# Shaping a minibinder for a Flavobacterium DUF3575 protein

The target, a DUF3575 domain-containing protein from Flavobacterium: MKKYIFIFLVFTQVSFAQENNTFNLGKNEIKFDVVSIVALGKIHVSYERFLGDDFSIGISGNFNQSKSREEDFERGKNRTLEEYQIIPFVRYSLSKSQIRYYFVEVFVSANQGKYRELERLLDQNNNGYYEAVQKDYSDYAIGAAVGHKFYIKEKLGIDIFVGMGKNLFSNGESPDIIPRVGVNIGYRF

The starting design, a 63-residue helical minibinder: SIYLALYKILLAIAKENPDTEEGKIVGPLMLKQFKIVIKYMMEQNGGISEEDREAFKEIFEEQ

Here is the predicted structure of the unmutated complex.
Amino acid sequence: MKKYIFIFLVFTQVSFAQENNTFNLGKNEIKFDVVSIVALGKIHVSYERFLGDDFSIGISGNFNQSKSREEDFERGKNRTLEEYQIIPFVRYSLSKSQIRYYFVEVFVSANQGKYRELERLLDQNNNGYYEAVQKDYSDYAIGAAVGHKFYIKEKLGIDIFVGMGKNLFSNGESPDIIPRVGVNIGYRF
Amino acid sequence: SIYLALYKILLAIAKENPDTEEGKIVGPLMLKQFKIVIKYMMEQNGGISEEDREAFKEIFEEQ
Repeated sequence: MKKYIFIFLVFTQVSFAQENNTFNLGKNEIKFDVVSIVALGKIHVSYERFLGDDFSIGISGNFNQSKSREEDFERGKNRTLEEYQIIPFVRYSLSKSQIRYYFVEVFVSANQGKYRELERLLDQNNNGYYEAVQKDYSDYAIGAAVGHKFYIKEKLGIDIFVGMGKNLFSNGESPDIIPRVGVNIGYRF
Repeated sequence: SIYLALYKILLAIAKENPDTEEGKIVGPLMLKQFKIVIKYMMEQNGGISEEDREAFKEIFEEQ
């Protein structure tokens, strides 16, 4: 508890001390999501390109690295197992500051993974039985997120984002909803 | 857990009274969106850890 209060207080101090200096800001940023790796065992990396004062465009990749999640899927605890996502996105800043701002985001996720399906099969005596079969899925989701971003020394970005998308072709195969939640730490250059 | 830490940060952001209009709108919206996503993940087997599932189940029942 005290550690999280300290992190919040540091964030507040940085916000009050900031001065808008768009002249020195880089246009590129590479980001890593600490929530994805710690909570989900996924590597989430992003590149963001800033287009003027208010807009940015970028792309994220999500790659499952969790063996426990794979084991849970193989044991039947999960209907689906996400393997990876590629997520192009566009962001719009809602604030005047370019070093501390709220934003909205629209994204598309091209996502791939596995799902389980019960199939009716026939034995040697032509009797029906059911067996769980693993199959691949591919889908595209469209979604939105909101967030808050701030910079330390105009180079280190901390990016809190919360949103979700809906898979367009989920018909019992892919997941219906794609979460987009995390905390990026990034370097702007 | 880190989801609980994020929840508490978003709760603090939502309860602030910022001087900016966008802060007054987006702060609570971030918390609202987070709650929706967590509830979805709780309904999915393996979406969140069992520790987090129990903690958020208790939090949501208090509302």

The site is largely hydrophobic. Target strands supply Y102, V146, H148, I160, V162, M164 and V181, a helix adds V35, V38 and A39, and loops offer polar N78 and S95. Every structure and binding verdict here is computed, and none is measured.

Each round makes swaps in the working design, the best so far, and is judged against it. Residues belong to the binder unless marked as the target's.

## The faces of helices 1 and 2

Round 1. I2 rests against target V34, V35, V38 and A39, F34 meets target V181, and A12 makes no lasting contact. What do I2W, A12Y and F34I do?

Prediction: Binding is far less likely, by the model, which finds no reliable placement. Tryptophan may crowd the target helix, or isoleucine may fall short of target V181.

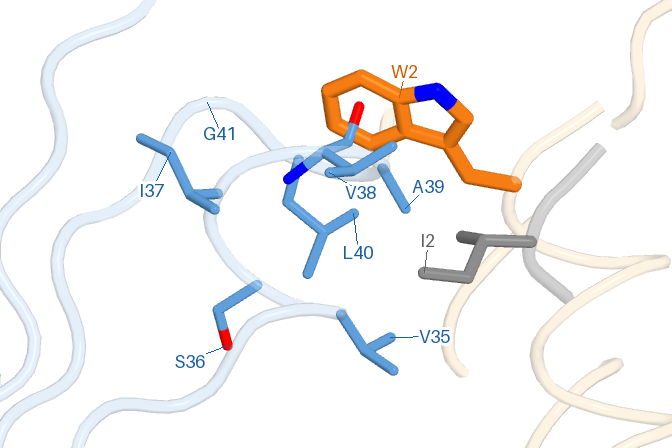
I2W overlaid on the starting pose near target V35, V38 and A39, with the old side chain gray, the new one orange and the target blue. Throughout, dashed lines are the polar contacts of just the one model drawn; the discussion ignores those that don't recur across predictions.

Round 2. V37 lies against target M164, P179 and V181, while S1 has no regular partner. How do S1G and V37I fare?

Prediction: The loss is large, and the pose becomes uncertain. Isoleucine adds only one carbon, so space may be tight, though S1G could also be responsible.

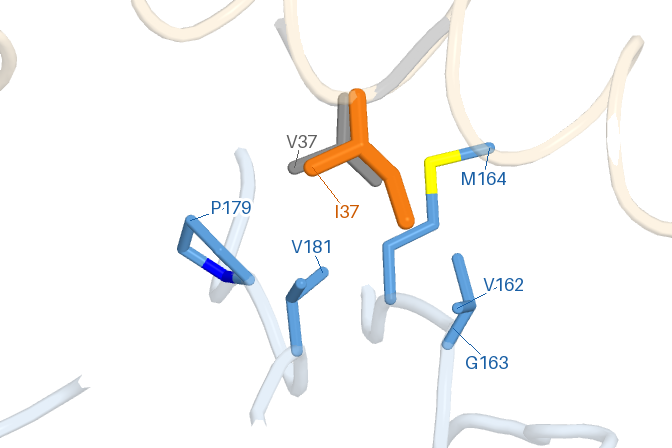
V37I overlaid on the starting pose beside target M164, P179 and V181.

Round 3. M30 stretches across target V146, G147, H148 and I160. What follows from M30V together with S1Y at the free tip?

Prediction: The variant is far inferior by the score and has no dependable pose. Short, branched valine probably cannot cover the surface that flexible methionine does.

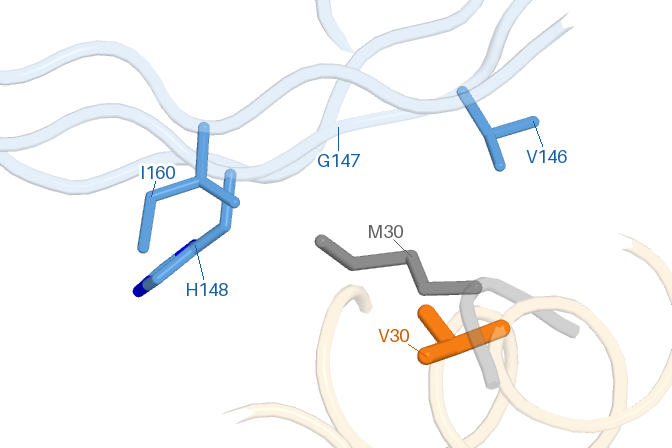
M30V overlaid on the starting pose beside target V146, G147, H148 and I160.

Round 4. L29 touches target V146, and Y40 touches target I177. What happens with L29F, Y40W and S1N?

Prediction: Computed affinity drops sharply, and docking is unresolved. The larger side chains may not fit, but S1 has changed in this loss and the previous two, so its role remains open.

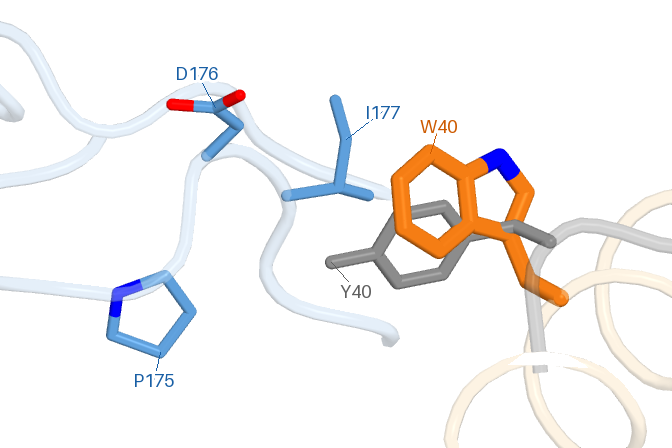
Y40W beside target P175, D176 and I177.

## The margins and the patch at target V181

Round 5. Y3 contacts target V35 and A39. E22 lies by target L94 and Y102 and hydrogen-bonds to target S95, while E16 is unengaged. What about Y3I, E16F and E22L?

Prediction: The modelled interaction is much weaker, with no trustworthy arrangement. Leucine cannot keep the side-chain hydrogen bond, which may be part of the cause.

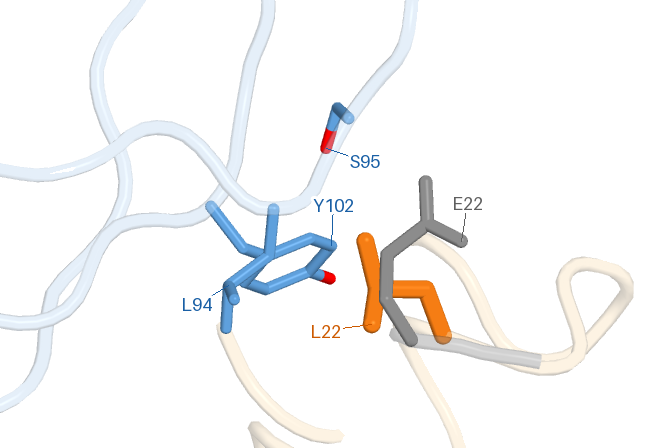
E22L beside target L94, S95 and Y102.

Round 6. I2 and V37 both sit on nonpolar target patches, around V35 and M164 respectively, and E16 has no partner. What is the effect of I2E, E16L and V37W?

Prediction: A heavy loss follows, and the model cannot settle on a complex. A charge against valines and a bulky ring at position 37 are both plausible liabilities.

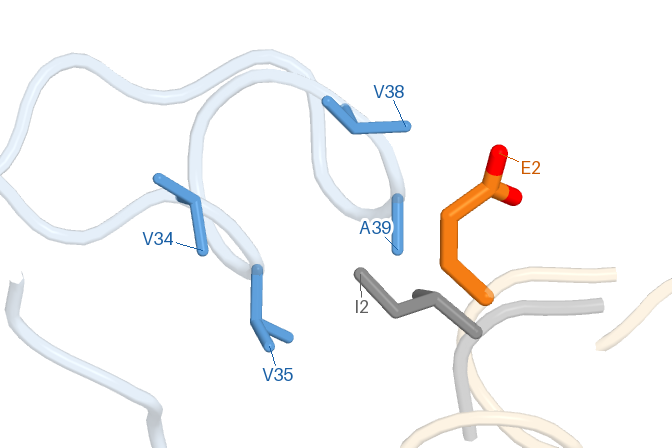
I2E beside target V34, V35, V38 and A39.

Round 7. V26, F34 and Y40 meet target Y102, V181 and I177, respectively. How do V26T, F34R and Y40H compare?

Prediction: They leave the design much less likely to bind, by the model, and its position in doubt. All three add polarity where burying nonpolar surface probably drives association.

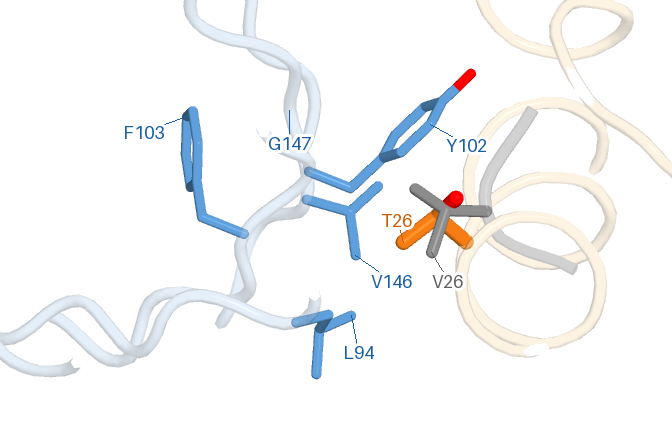
V26T near target L94, Y102 and V146.

Round 8. L10 grazes target I160 and V162, F34 covers target V181, and the G46 backbone hydrogen-bonds to target R69 and N78. What comes of L10A, F34A and G46I?

Prediction: Modelled affinity decreases steeply, and no credible pose emerges. The alanines remove hydrophobic bulk that may support both the interface and the binder's own fold.

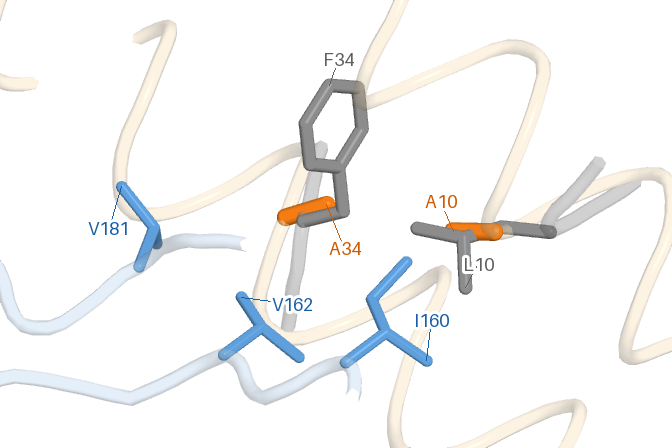
F34A and L10A near target I160, V162 and V181.

## Around target Y102 and the neighbouring strands

Round 9. V26 touches target Y102, V37 lies on target M164, P179 and V181, and E54 in helix 3 has no target partner. What do V26M, V37T and E54K bring?

Prediction: The gain is large, and this becomes the working design. M26 reaches target L94 and V146 as well as Y102. T37, about valine's size, keeps target P179 and V181 and hydrogen-bonds to the backbone of target G163. K54 stays unengaged. Methionine's reach and threonine's hydroxyl could both help, but neither is tested alone.

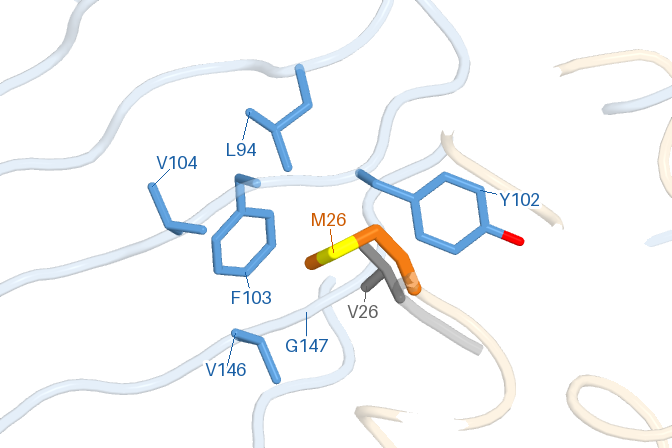
V26M among target L94, Y102 and V146.

Round 10. E22 contacts target L94 and bonds to target S95, G23 skims target Y102, and E21 is free. How do E21P, E22L and G23N perform?

Prediction: The modelled interaction gets weaker. N23 hydrogen-bonds to target Y102 and L22 touches that ring, but the bond to target S95 disappears. That trade may be unfavorable, or P21, which makes no lasting contact, may disturb helix 2.

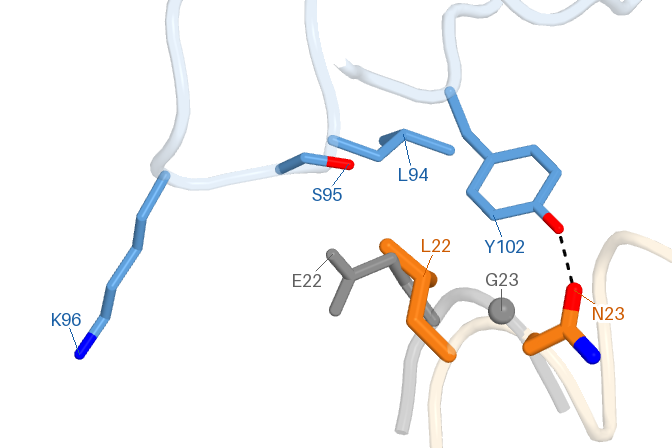
E22L and G23N beside target L94, S95 and Y102.

Round 11. P18 sits in a loop without a target partner, and G23 only brushes target Y102. What results from P18A with G23N?

Prediction: The pair is far inferior by the score. N23 again bonds to target Y102, and I13 gains target I160, but M30 loses that residue, L6 loses target V183 and E22 loses target L94. Accommodating asparagine may shift the helices.

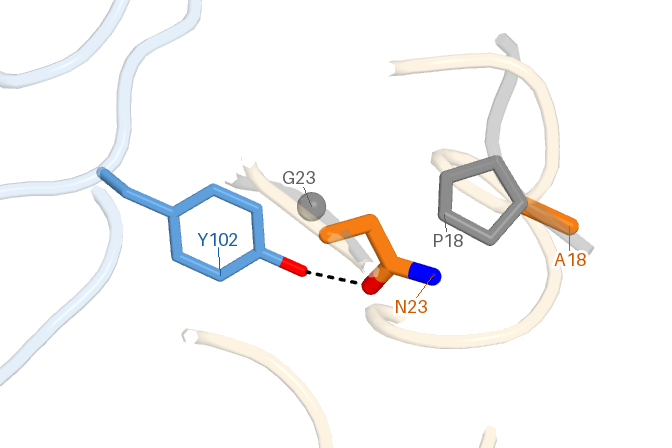
G23N and P18A, shown with target Y102.

Round 12. I9 lightly touches target I160, Q33 lies against target V162 and G163, and P18 remains free. What do I9L, P18A and Q33A change?

Prediction: Computed affinity increases, and all three swaps enter the working design. L9 settles against target I160, A33 retains target V162, and I13 gains target Y102, H148 and I160, although L29, M30 and I36 shed contacts. A smaller residue at 33 may let helix 1 sit closer. P18A's presence here also points toward G23N as the trouble in round 11.

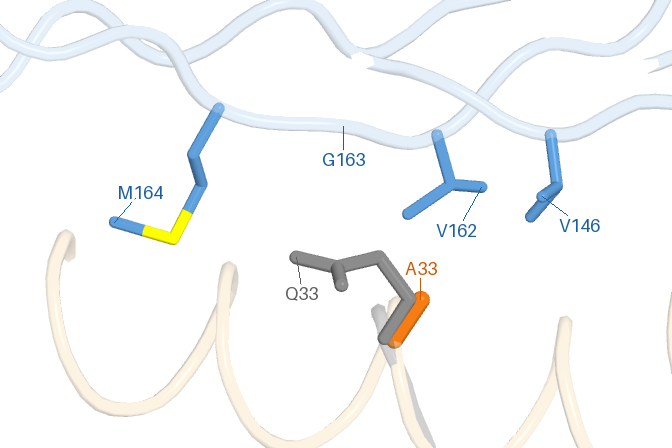
Q33A beside target V162, G163 and M164.

Round 13. G23 and I36 make only glancing contact with target Y102 and M164, respectively. Where do G23N and I36P lead?

Prediction: Binding becomes far less likely, by the model. N23 bonds to target Y102 and N17 to target H148, yet I2, Y3 and I13 lose nonpolar contacts. P36 has no partner, and a mid-helix proline probably distorts the backbone.

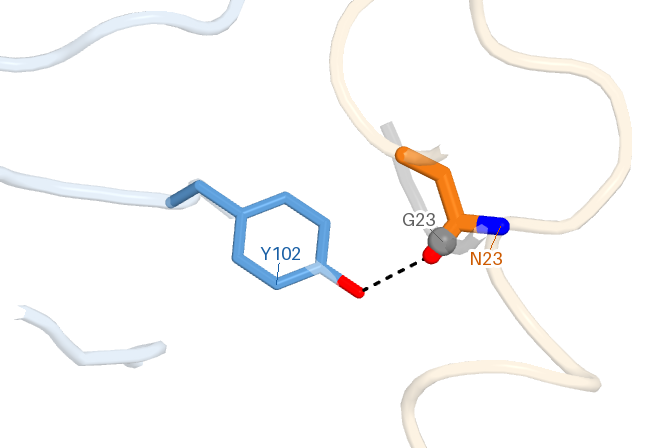
G23N beside target Y102.

## The amino terminus, helix 2 and the following loop

Round 14. I2 meets target V35, V38 and A39, and the G46 backbone bonds to target R69. What is the verdict on I2V and G46I?

Prediction: The modelled interaction gets stronger, and the working design takes both swaps. V2 keeps the same partners. I46 gives up the bond and just brushes target L40 and R69, while N45 gains a hydrogen bond to target N78 and M41 trades target L40 for V181. The loop may sit more favorably, so G46I need not have caused round 8's loss.

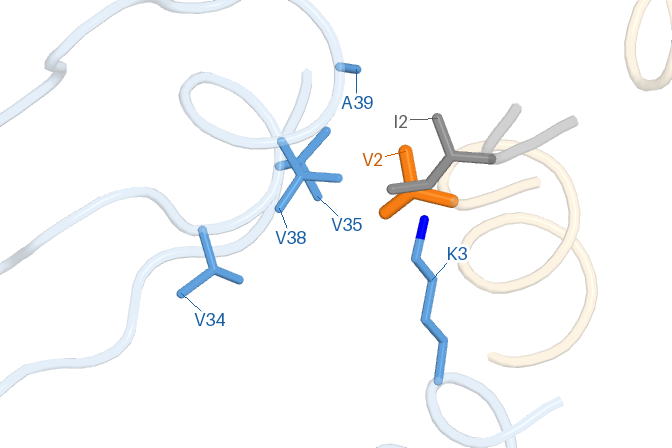
I2V beside target V35, V38 and A39.

Round 15. Y3 contacts target V35 and A39, T37 now touches target M164 and V181, and L4 is unengaged. What do Y3F, L4V and T37V yield?

Prediction: Computed affinity is essentially unchanged, and the working design stays. F3 adds target L40, and V37 exchanges target M164 for V162. L6 loses target G182, and Y40 loses its hydrogen bond to the backbone of target I177. These changes may cancel, and threonine's hydroxyl appears dispensable here.

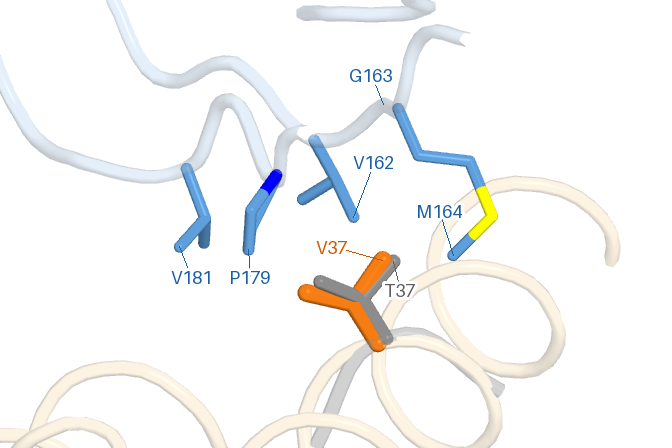
T37V near target V162, M164 and V181.

Round 16. A14 grazes target Y102, M30 spans target Y102, V146, G147 and H148, and N45 hydrogen-bonds to target N78. What follows A14G, M30R and N45A?

Prediction: The loss is severe, leaving no believable pose. Arginine would bring charge into a largely nonpolar patch, glycine may loosen helix 1, and alanine lacks asparagine's bonding amide.

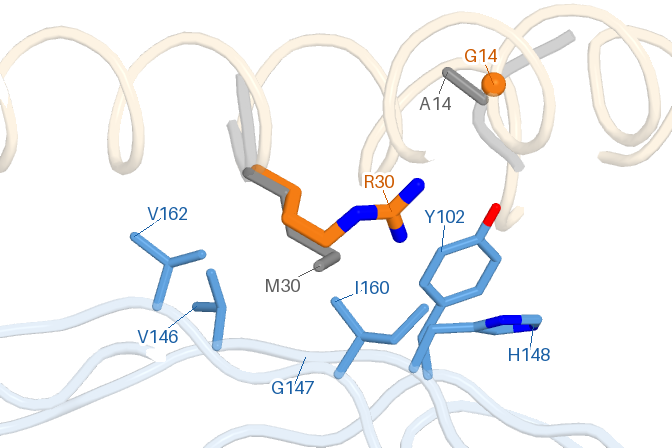
M30R and A14G near target Y102, V146 and H148.

Round 17. T37 lies on target M164 and V181, N45 bonds to target N78, and E16 is free. How do E16M, T37L and N45G turn out?

Prediction: The variant is inferior by the score. M16 finds target F11 and L37 adds target P179, but G45 hardly reaches target N78, and L6 and A33 lose contacts. The missing hydrogen bonds or leucine's extra bulk may outweigh the additions.

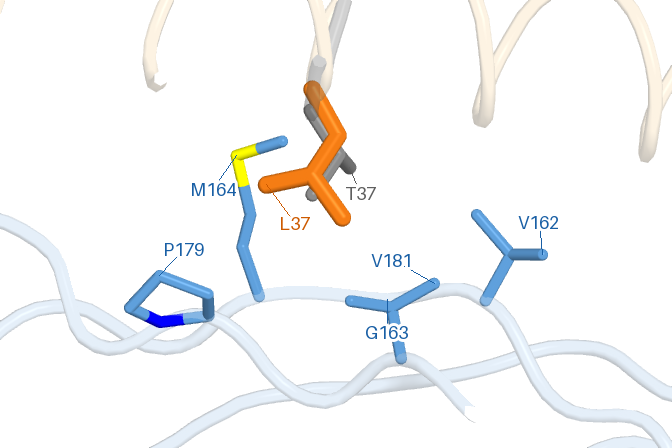
T37L beside target M164, P179 and V181.

## What the target asks of a binder

The best design comes from round 14, with a confidently modelled interface and far higher predicted affinity than the start: SVYLALYKLLLAIAKENADTEEGKIMGPLMLKAFKITIKYMMEQNIGISEEDRKAFKEIFEEQ

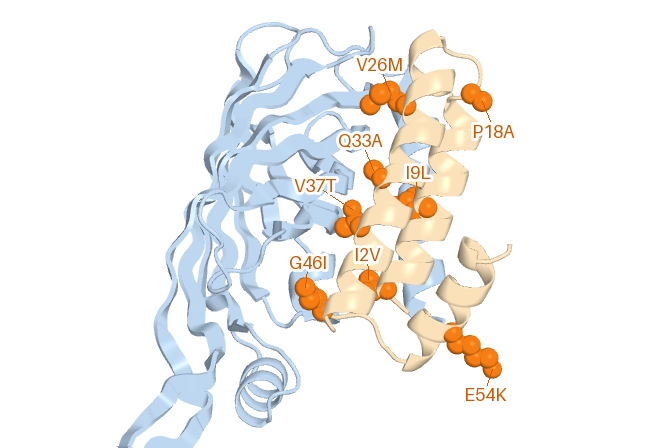
The final complex, with the target pale blue, the binder pale orange and the side chains that differ from the start as orange spheres.

Because swaps always come in groups, these preferences are inferences. The predictions favor flexible methionines at 26 and 30 over target Y102 and V146, aliphatic L9 and I13 at target I160, and aromatic F34 and Y40 at target V181 and I177. They favor compact residues elsewhere: valine at 2, beside an aromatic at 3, against the target helix; alanine at 33; and threonine or valine at 37. At the edges, they favor hydrogen bonds from E22 to target S95 and from N45 to target N78.

They disfavor charge at 2, 30 or 34, anything larger than valine at 37, and proline within helix 2. Asparagine at 23 is also best avoided, since every variant carrying it is a predicted loss despite its new hydrogen bond.